# Mutating a nanobody against a DUF559 domain

The target is a DUF559 domain-containing protein from Betaproteobacteria.

Target sequence: MQRISPQSRNFSRQLRSKMTDAESHLWRRLRGRQIDGLKFRRQHPVGKFILDFACIEVKLAIEVHGGQHGELLTSDRTRTEWLEQQGWKILRFWNNEVLQNTGDVVEQIHRTITVSLNLNTPSP

Starting nanobody, numbered sequentially: QVQLVESGGGLVQAGGSLKVSCAASGRTSSILIMAWFRQAPGKEREFVSGIIWSGLTLYADSVKGRFTISRDNTKNTVSLQMDSLKPEDTAVYYCAAFTLETGPGGRYTPKQYWGQGTQVTVSS

Computed backbone of the complex, before any changes:
């Protein structure tokens, strides 16, 4: 795969159009540079993996899991380790957290970014 | 838990250079940012420089071009090279780590850890 093809762009577009309800709820809060002016992308490829949501500027990935009692599978640990070696930070939320507590999920994402970009001095 | 140990402070003449270092131990994989703050007598603690998980560096305007932050991930050590020092750089320099840790229920909780500080004195 030496170059980006129109088929590759169309495939990425198709994946973005098939988001779950939880992913759609979260995307409405991430899109349009709503969080500190940072651009999030959906279904962003990094190496052989596809991230649910990614902010490339700070290498922050957000992943929404479909299980109720999601266990981190061995393949997920290998994926996470590889992505972290590439400088990515990964936050994971369950579908029910996103649907039931969207504002809290967004706040957790926002605090991660705020700590990273605007070091407000927390004083003892 | 994260523990931070600073080293390298001291007395230096104006125009001189000094390097302070901070070694992190414990749950270092949870660290989002390693940073330096400073506090001069009678003043509030202020941000000096930081480095986030992706390697992006941040500097206060007052130190840009004179101070350089670097990180050695194999040793979990962050260093601040301070060049062209001025008497107004005199302060206690604190290393800080800002983490994102998973608490009960899987919720991401920001935490902060501070070293005990190292004195830097710049004589005129």
């Amino acid at each position: 795969m030496q170059r980006i093809s129109p088929q590759s762009r169309n495939f990425s577009r198709q994946l973005r159009s098939k988001m779950t309800d939880a992913e759609s709820h979260l995307w409405r809060r991430l899109r349009g540079r709503q969080i500190d002016g940072l651009k999030f992308r959906r279904q962003h490829p990094v190496g052989k993996f596809i991230l649910d949501f990614a902010c490339i500027e700070v290498k922050l990935a957000i992943e929404v899991h479909g299980g109720q009692h999601g266990e981190l599978l061995t393949s997920d640990r290998t994926r996470t380790e590889w992505l972290e070696q590439q400088g990515w930070k990964i936050l994971r939320f369950w579908n029910n957290e996103v649907l039931q507590n969207t504002g809290d999920v967004v706040e957790q994402i926002h605090r991660t970014i705020t700590v990273s970009l605007n070091l407000n001095t927390p004083s003892p | 838990q994260v523990q931070l140990v600073e080293s390298g402070g001291g007395l230096v003449q104006a125009g001189g250079s000094l390097k302070v270092s901070c070694a992190a131990s414990g749950r270092t994989s949870s660290i989002l940012i390693m940073a330096w703050f400073r506090q001069a007598p009678g003043k509030e603690r202020e941000f000096v420089s930081g480095i986030i998980w992706s390697g992006l560096t941040l500097y206060a305007d007052s130190v840009k071009g004179r101070f350089t932050i670097s990180r050695d991930n194999t040793k979990n050590t962050v260093s601040l090279q301070m060049d062209s020092l001025k008497p107004e750089d005199t302060a206690v320099y604190y290393c800080a780590a800002f983490t994102l840790e998973t608490g009960p229920g899987g919720r991401y909780t920001p935490k902060q850890y501070w070293g005990q500080g190292t004195q830097v004195t710049v004589s005129s």

All structures and binding effects here are computed, not measured.

## Ile33Phe/Ile52Thr/Trp53Val

Should Ile33Phe/Ile52Thr/Trp53Val be avoided? Yes, predicted binding drops sharply. The parent's Trp53 hydrogen-bonds to the backbone of target Val58 and Lys59, while Ile33 and Ile52 rest against target Ser116. The variant has no reliable pose, plausibly because valine cannot replace tryptophan's broad ring, though any of the mutations could contribute.

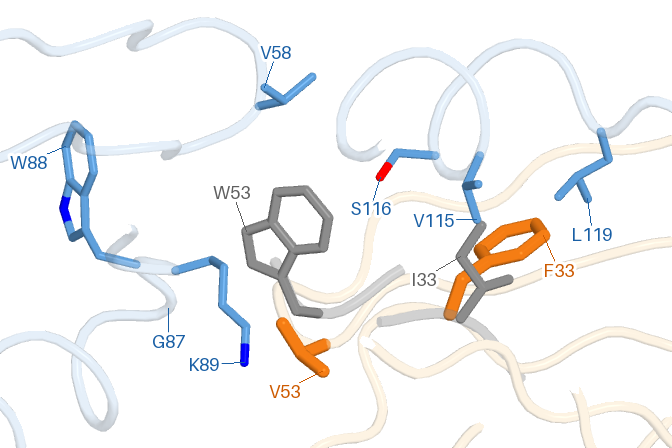
Trp53Val and Ile33Phe on the parent's pose near target Val58, Lys89 and Leu119, with old side chains gray, new ones orange and target residues blue. In every panel, a dashed line is a polar contact in that particular model; only those that persist from model to model count as bonds in the text.

## Phe98Leu/Leu100Ser/Arg107Gln

Is Phe98Leu/Leu100Ser/Arg107Gln better, worse or a tie? Much worse, by prediction. In the parent's CDR3, Phe98 meets target Val115, Leu100 meets target Thr112, and Arg107 forms a salt bridge with target Asp104. Removing both the charge and some hydrophobic surface may explain why this variant cannot be placed confidently.

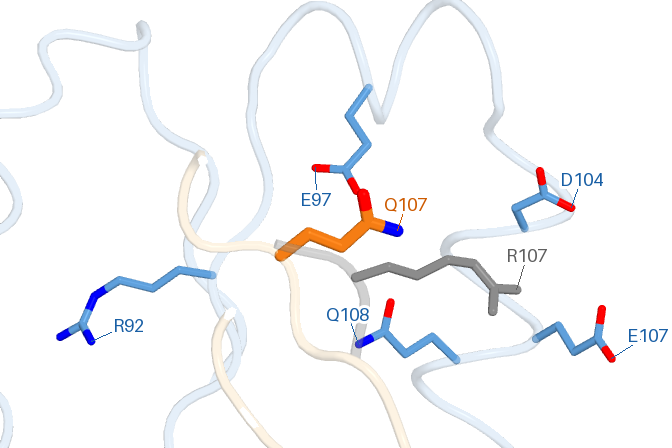
Arg107Gln with target Asp104, Glu107 and Gln108.

## Leu56Ile/Thr102Gly

If we introduce Leu56Ile/Thr102Gly, should we expect improvement? Yes, the prediction improves. Neither original residue holds a steady contact, and afterwards only Ile56 grazes target Glu57. However, the binder's Pro104 now settles against target Arg92, Phe93 and Trp94, perhaps because glycine lets CDR3 bend differently. This variant becomes the parent.

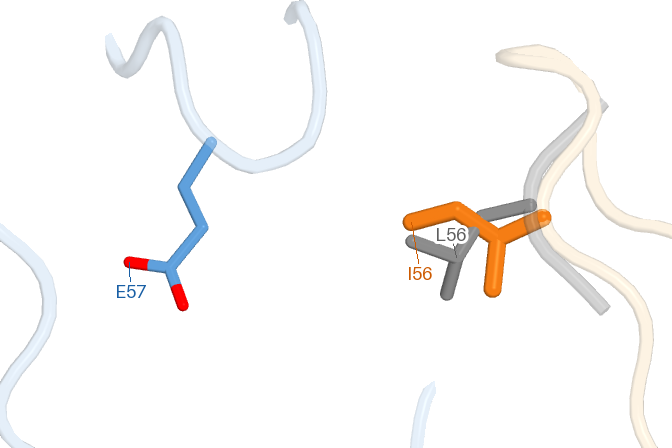
Leu56Ile beside target Glu57.

## Gly103Ala/Tyr108Ala

Would Gly103Ala/Tyr108Ala bind better or worse than the parent? Far worse, the model predicts, with no dependable pose. The parent's Tyr108 lies against target Leu91 and Phe93 and hydrogen-bonds to the backbone of target Arg92. Losing that ring is a likely cause, although replacing Gly103, which only brushes Arg92, could also strain the loop.

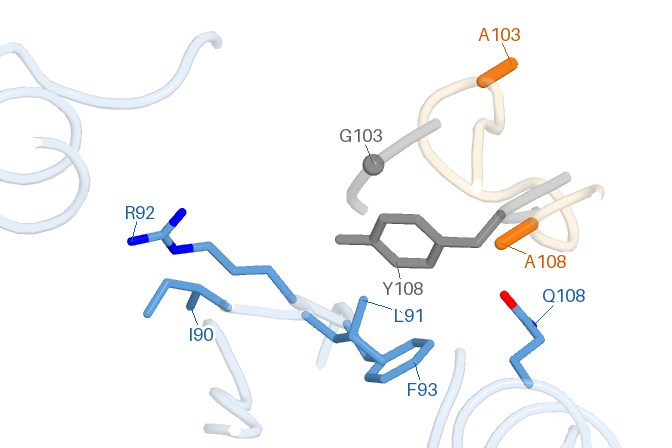
Tyr108Ala and Gly103Ala on the parent's pose, with target Leu91, Arg92 and Phe93.

## Leu100Ile/Pro104Phe/Tyr108Phe

In the model, does Leu100Ile/Pro104Phe/Tyr108Phe tighten or loosen the complex? It loosens it greatly, leaving the pose uncertain. The mutations reshape the side chain facing target Thr112, replace the proline against target Trp94, and remove the hydroxyl that probably bonds to target Arg92. Their effects cannot be separated.

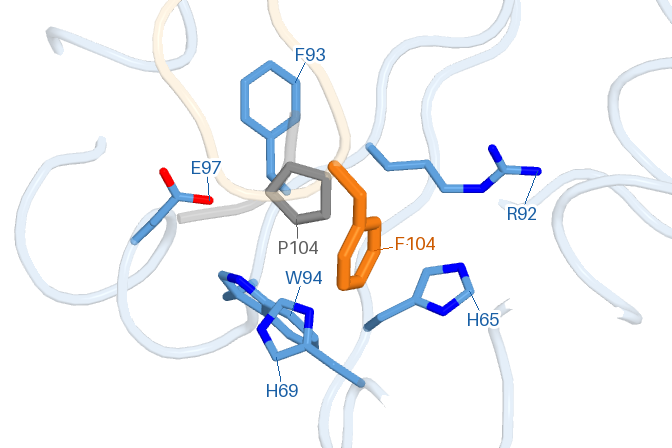
Pro104Phe with target Arg92, Phe93 and Trp94.

## Leu58Lys/Pro110Ile

Should we steer clear of Leu58Lys/Pro110Ile? No, predicted binding rises substantially. In CDR2, Lys58 trades leucine's contact with target Leu119 for packing and a backbone hydrogen bond at target Leu117. In CDR3, Ile110 keeps proline's contact with target Arg111 and also reaches Val115, while the binder's Leu100 shifts from target Thr112 to Leu91. Both new side chains seem to suit this helix, and both are carried forward.

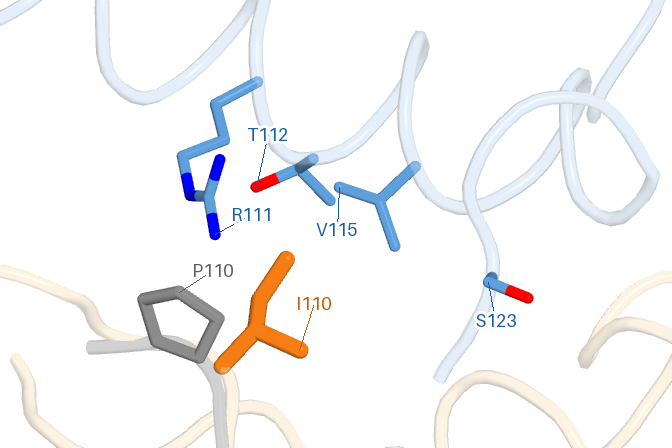
Pro110Ile with target Arg111 and Val115.

## Trp53Ile/Gln112Leu

Does Trp53Ile/Gln112Leu rate as better, worse or a tie? Far worse in the prediction. Ile53 touches only target Gly87, giving up tryptophan's hydrogen bonds and its packing against target Val58, Leu60, Trp88, Lys89 and Ser116. Binder position 112 merely skims the target's tail either way, so the lost ring is the likelier cause.

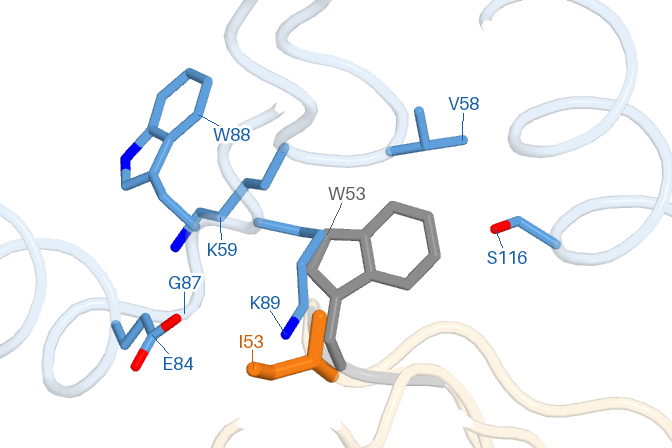
Trp53Ile with target Val58, Gly87, Trp88 and Lys89.

## Phe98Leu/Pro104Leu

Should we expect Phe98Leu/Pro104Leu to improve the binder? No, expect no meaningful change. Leu104 keeps proline's packing on target Arg92, Phe93 and Trp94 but loses the backbone hydrogen bond to Trp94. Leu98 exchanges a faint contact with target Val115 for one with target Pro122. Gains and losses may cancel, and the parent stays.

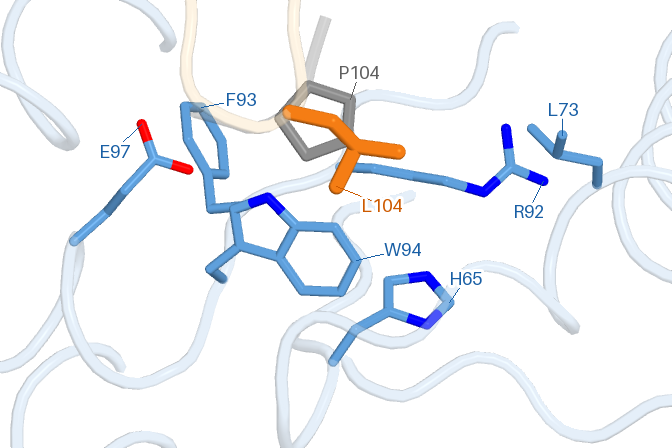
Pro104Leu with target Arg92, Phe93 and Trp94.

## Thr109Glu/Gln112Glu

Would Thr109Glu/Gln112Glu bind better or worse than the parent? Neither; the prediction is about the same. Binder position 109 has no lasting contact before or after, and Glu112 sits a little more firmly on target Pro124. Neither acid finds a salt bridge, which may explain the tie. The parent is kept.

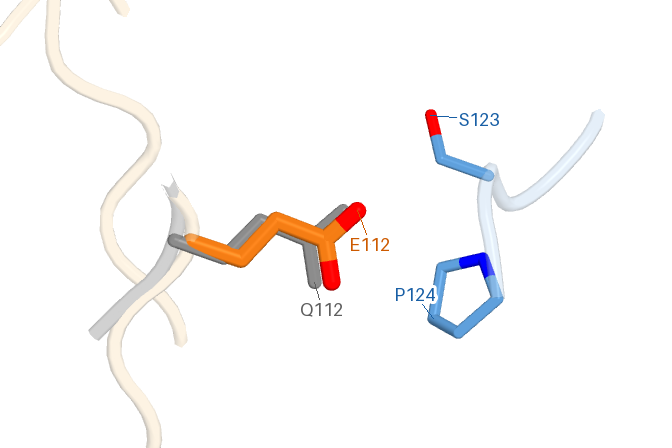
Gln112Glu beside target Ser123 and Pro124.

## Ser54Asn/Pro104Lys/Ile110Thr

Does Ser54Asn/Pro104Lys/Ile110Thr tighten or loosen the modelled complex? It loosens it considerably. Asn54 moves from target Lys59 to a backbone hydrogen bond with target Val58. But Lys104 hardly reaches target Trp94, and Thr110 only grazes target Arg111 and Val115. The polar replacements probably cost more packing than the new bond repays.

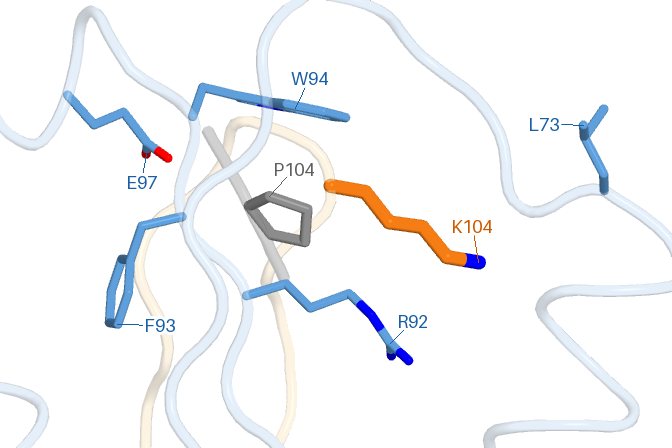
Pro104Lys with target Arg92, Phe93 and Trp94.

## Met34Thr/Leu100Val/Lys111His

Is Met34Thr/Leu100Val/Lys111His one to avoid? No, it boosts predicted binding. Val100 touches target Leu91 as leucine did, and binder positions 34 and 111 make no steady contact. Elsewhere, the binder's Ile31 gains a backbone hydrogen bond to target Lys89 and its Phe98 firms up on target Val115, while its Ile33 leaves Val115 and Ser116. These shifts don't clearly explain the gain. This is the new parent.

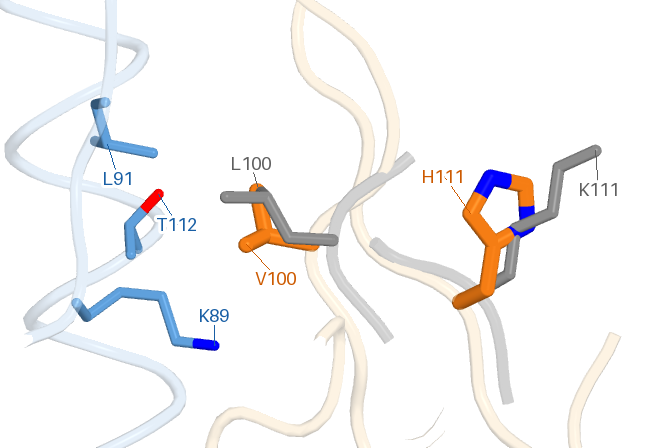
Leu100Val and Lys111His with target Lys89, Leu91 and Thr112.

## Leu32Phe/Ile52Phe/Pro104Ile

Better, worse or a tie for Leu32Phe/Ile52Phe/Pro104Ile? Much worse, as modelled. Phe32 swaps target Lys89 for Val115, and the neighboring Ile31 loses its bond to Lys89. Phe52 stays on target Ser116, but the binder's Trp53 leaves it. Ile104 keeps proline's packing and adds target His65, without the bond to target Trp94. The added rings may crowd their neighbors.

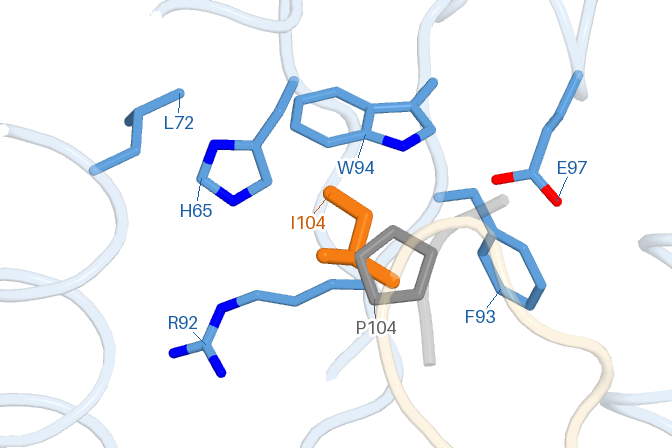
Pro104Ile with target His65, Arg92, Phe93 and Trp94.

## Ile33Tyr/Val100Tyr

If we make Ile33Tyr/Val100Tyr, should the binder improve? No, expect a steep decline. Tyr33 still meets target Leu119, and Tyr100 keeps target Leu91 while adding Thr112 and a bond to the Gln108 backbone. Yet the binder's Lys58 lets go of target Leu117, and its Phe98 leaves target Val115. Extra bulk may displace existing contacts.

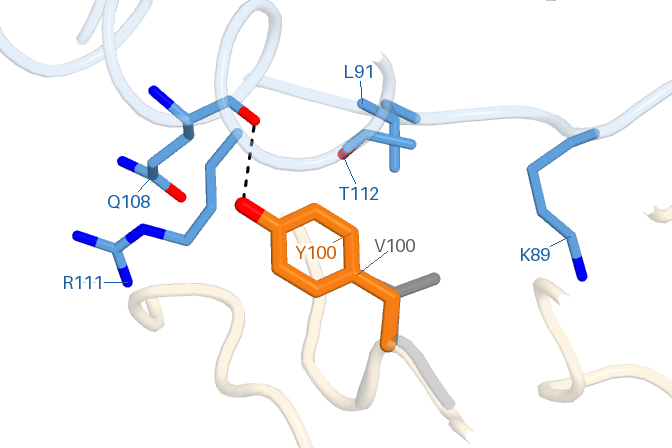
Val100Tyr with target Leu91, Gln108 and Thr112.

## Ile33Tyr/Ile110Pro

Would Ile33Tyr/Ile110Pro bind better or worse than the parent? Far worse, according to the model. Tyr33 extends from target Leu119 to Val115 and Ser116, but the restored Pro110 touches only target Arg111, and the binder's Phe98 again loses Val115. Both tyrosine variants fare poorly, casting suspicion on Tyr33 without isolating it.

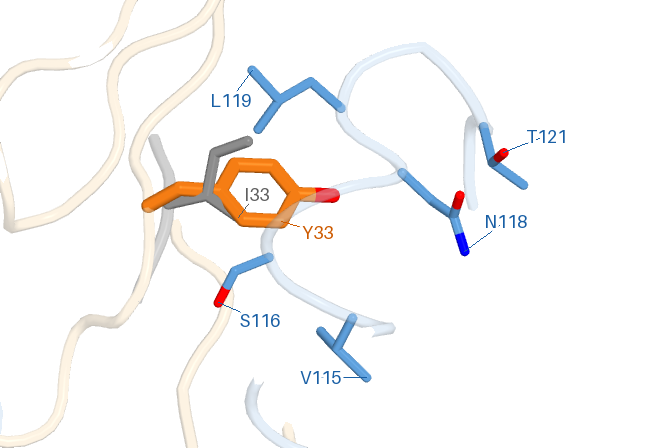
Ile33Tyr with target Val115, Ser116 and Leu119.

## Ser54Arg/Gly103Tyr

In the model, does Ser54Arg/Gly103Tyr tighten or loosen the complex? It loosens it severely, and no convincing pose emerges. The parent's Ser54 rests on target Lys59, where arginine would bring bulk and a like charge. Tyrosine puts a large ring where Gly103 just brushes target Arg92. Either could disrupt the fit.

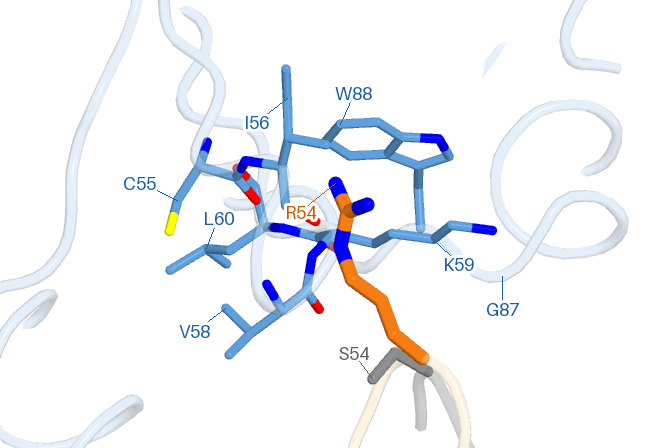
Ser54Arg on the parent's pose, with target Val58, Lys59 and Leu60.

## Pro104Ser/Ile110Val

Should Pro104Ser/Ile110Val be avoided? Yes, predicted binding falls a long way. Ser104 retains none of proline's contacts with target Arg92, Phe93 and Trp94, and the adjacent Gly105 loses its backbone bond to target Glu97. Val110 holds target Val115 but not Arg111. Both side chains are probably too small to fill their places.

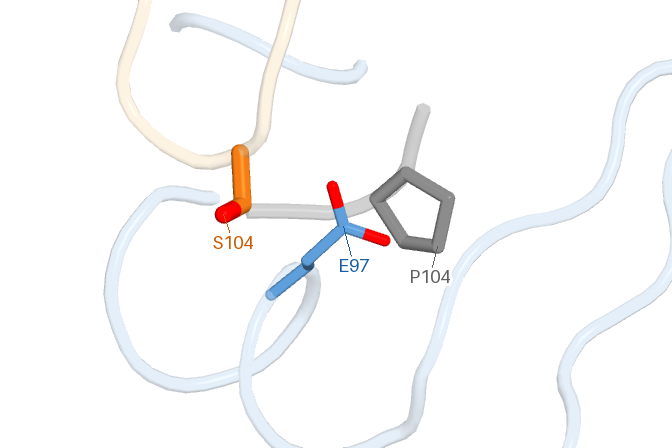
Pro104Ser near target Glu97, with the parent laid onto the variant's pose.

## What the target wants

The best design combines Leu56Ile/Thr102Gly, Leu58Lys/Pro110Ile and Met34Thr/Leu100Val/Lys111His. It is predicted to bind far better than the starting nanobody, with a confidently modelled interface.

Final sequence: QVQLVESGGGLVQAGGSLKVSCAASGRTSSILITAWFRQAPGKEREFVSGIIWSGITKYADSVKGRFTISRDNTKNTVSLQMDSLKPEDTAVYYCAAFTVEGGPGGRYTIHQYWGQGTQVTVSS

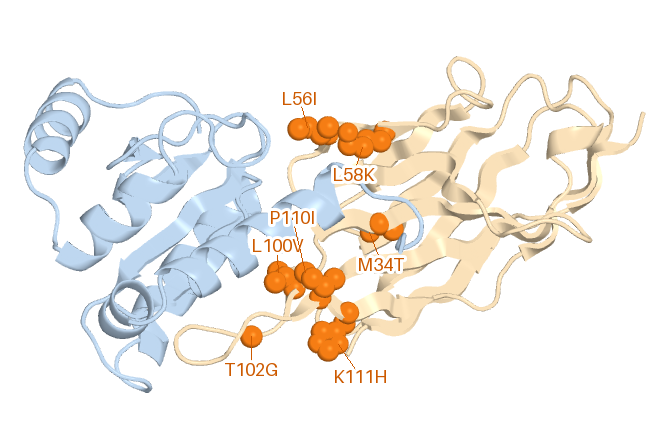
The final complex, with the target pale blue, the binder pale orange and mutated side chains as orange spheres.

Since the mutations come in groups, lessons about single positions are inferences. In CDR2, the predictions favor Trp53 for its broad packing and its bonds to the backbone of target Val58 and Lys59, a small Ser54 beside it, and Lys58 reaching target Leu117. Aliphatic side chains at binder positions 32, 33 and 52 appear to suit the target helix running from Thr112 to Ser116 and the nearby Leu119.

In CDR3, they favor Tyr108 on the target's Leu91–Phe93 strand, a positive Arg107 paired with target Asp104 and Glu107, and Ile110 spanning target Arg111 and Val115. Glycines at 102 and 103 lead into Pro104, which fits against target Trp94. Leucine at 104 appears tolerable, and valine suffices at 100.

The predictions argue against shrinking Trp53 or Tyr108, putting polar side chains at 104, or adding aromatic bulk at 32, 33, 52 and 100, even when the larger residue makes new contacts of its own.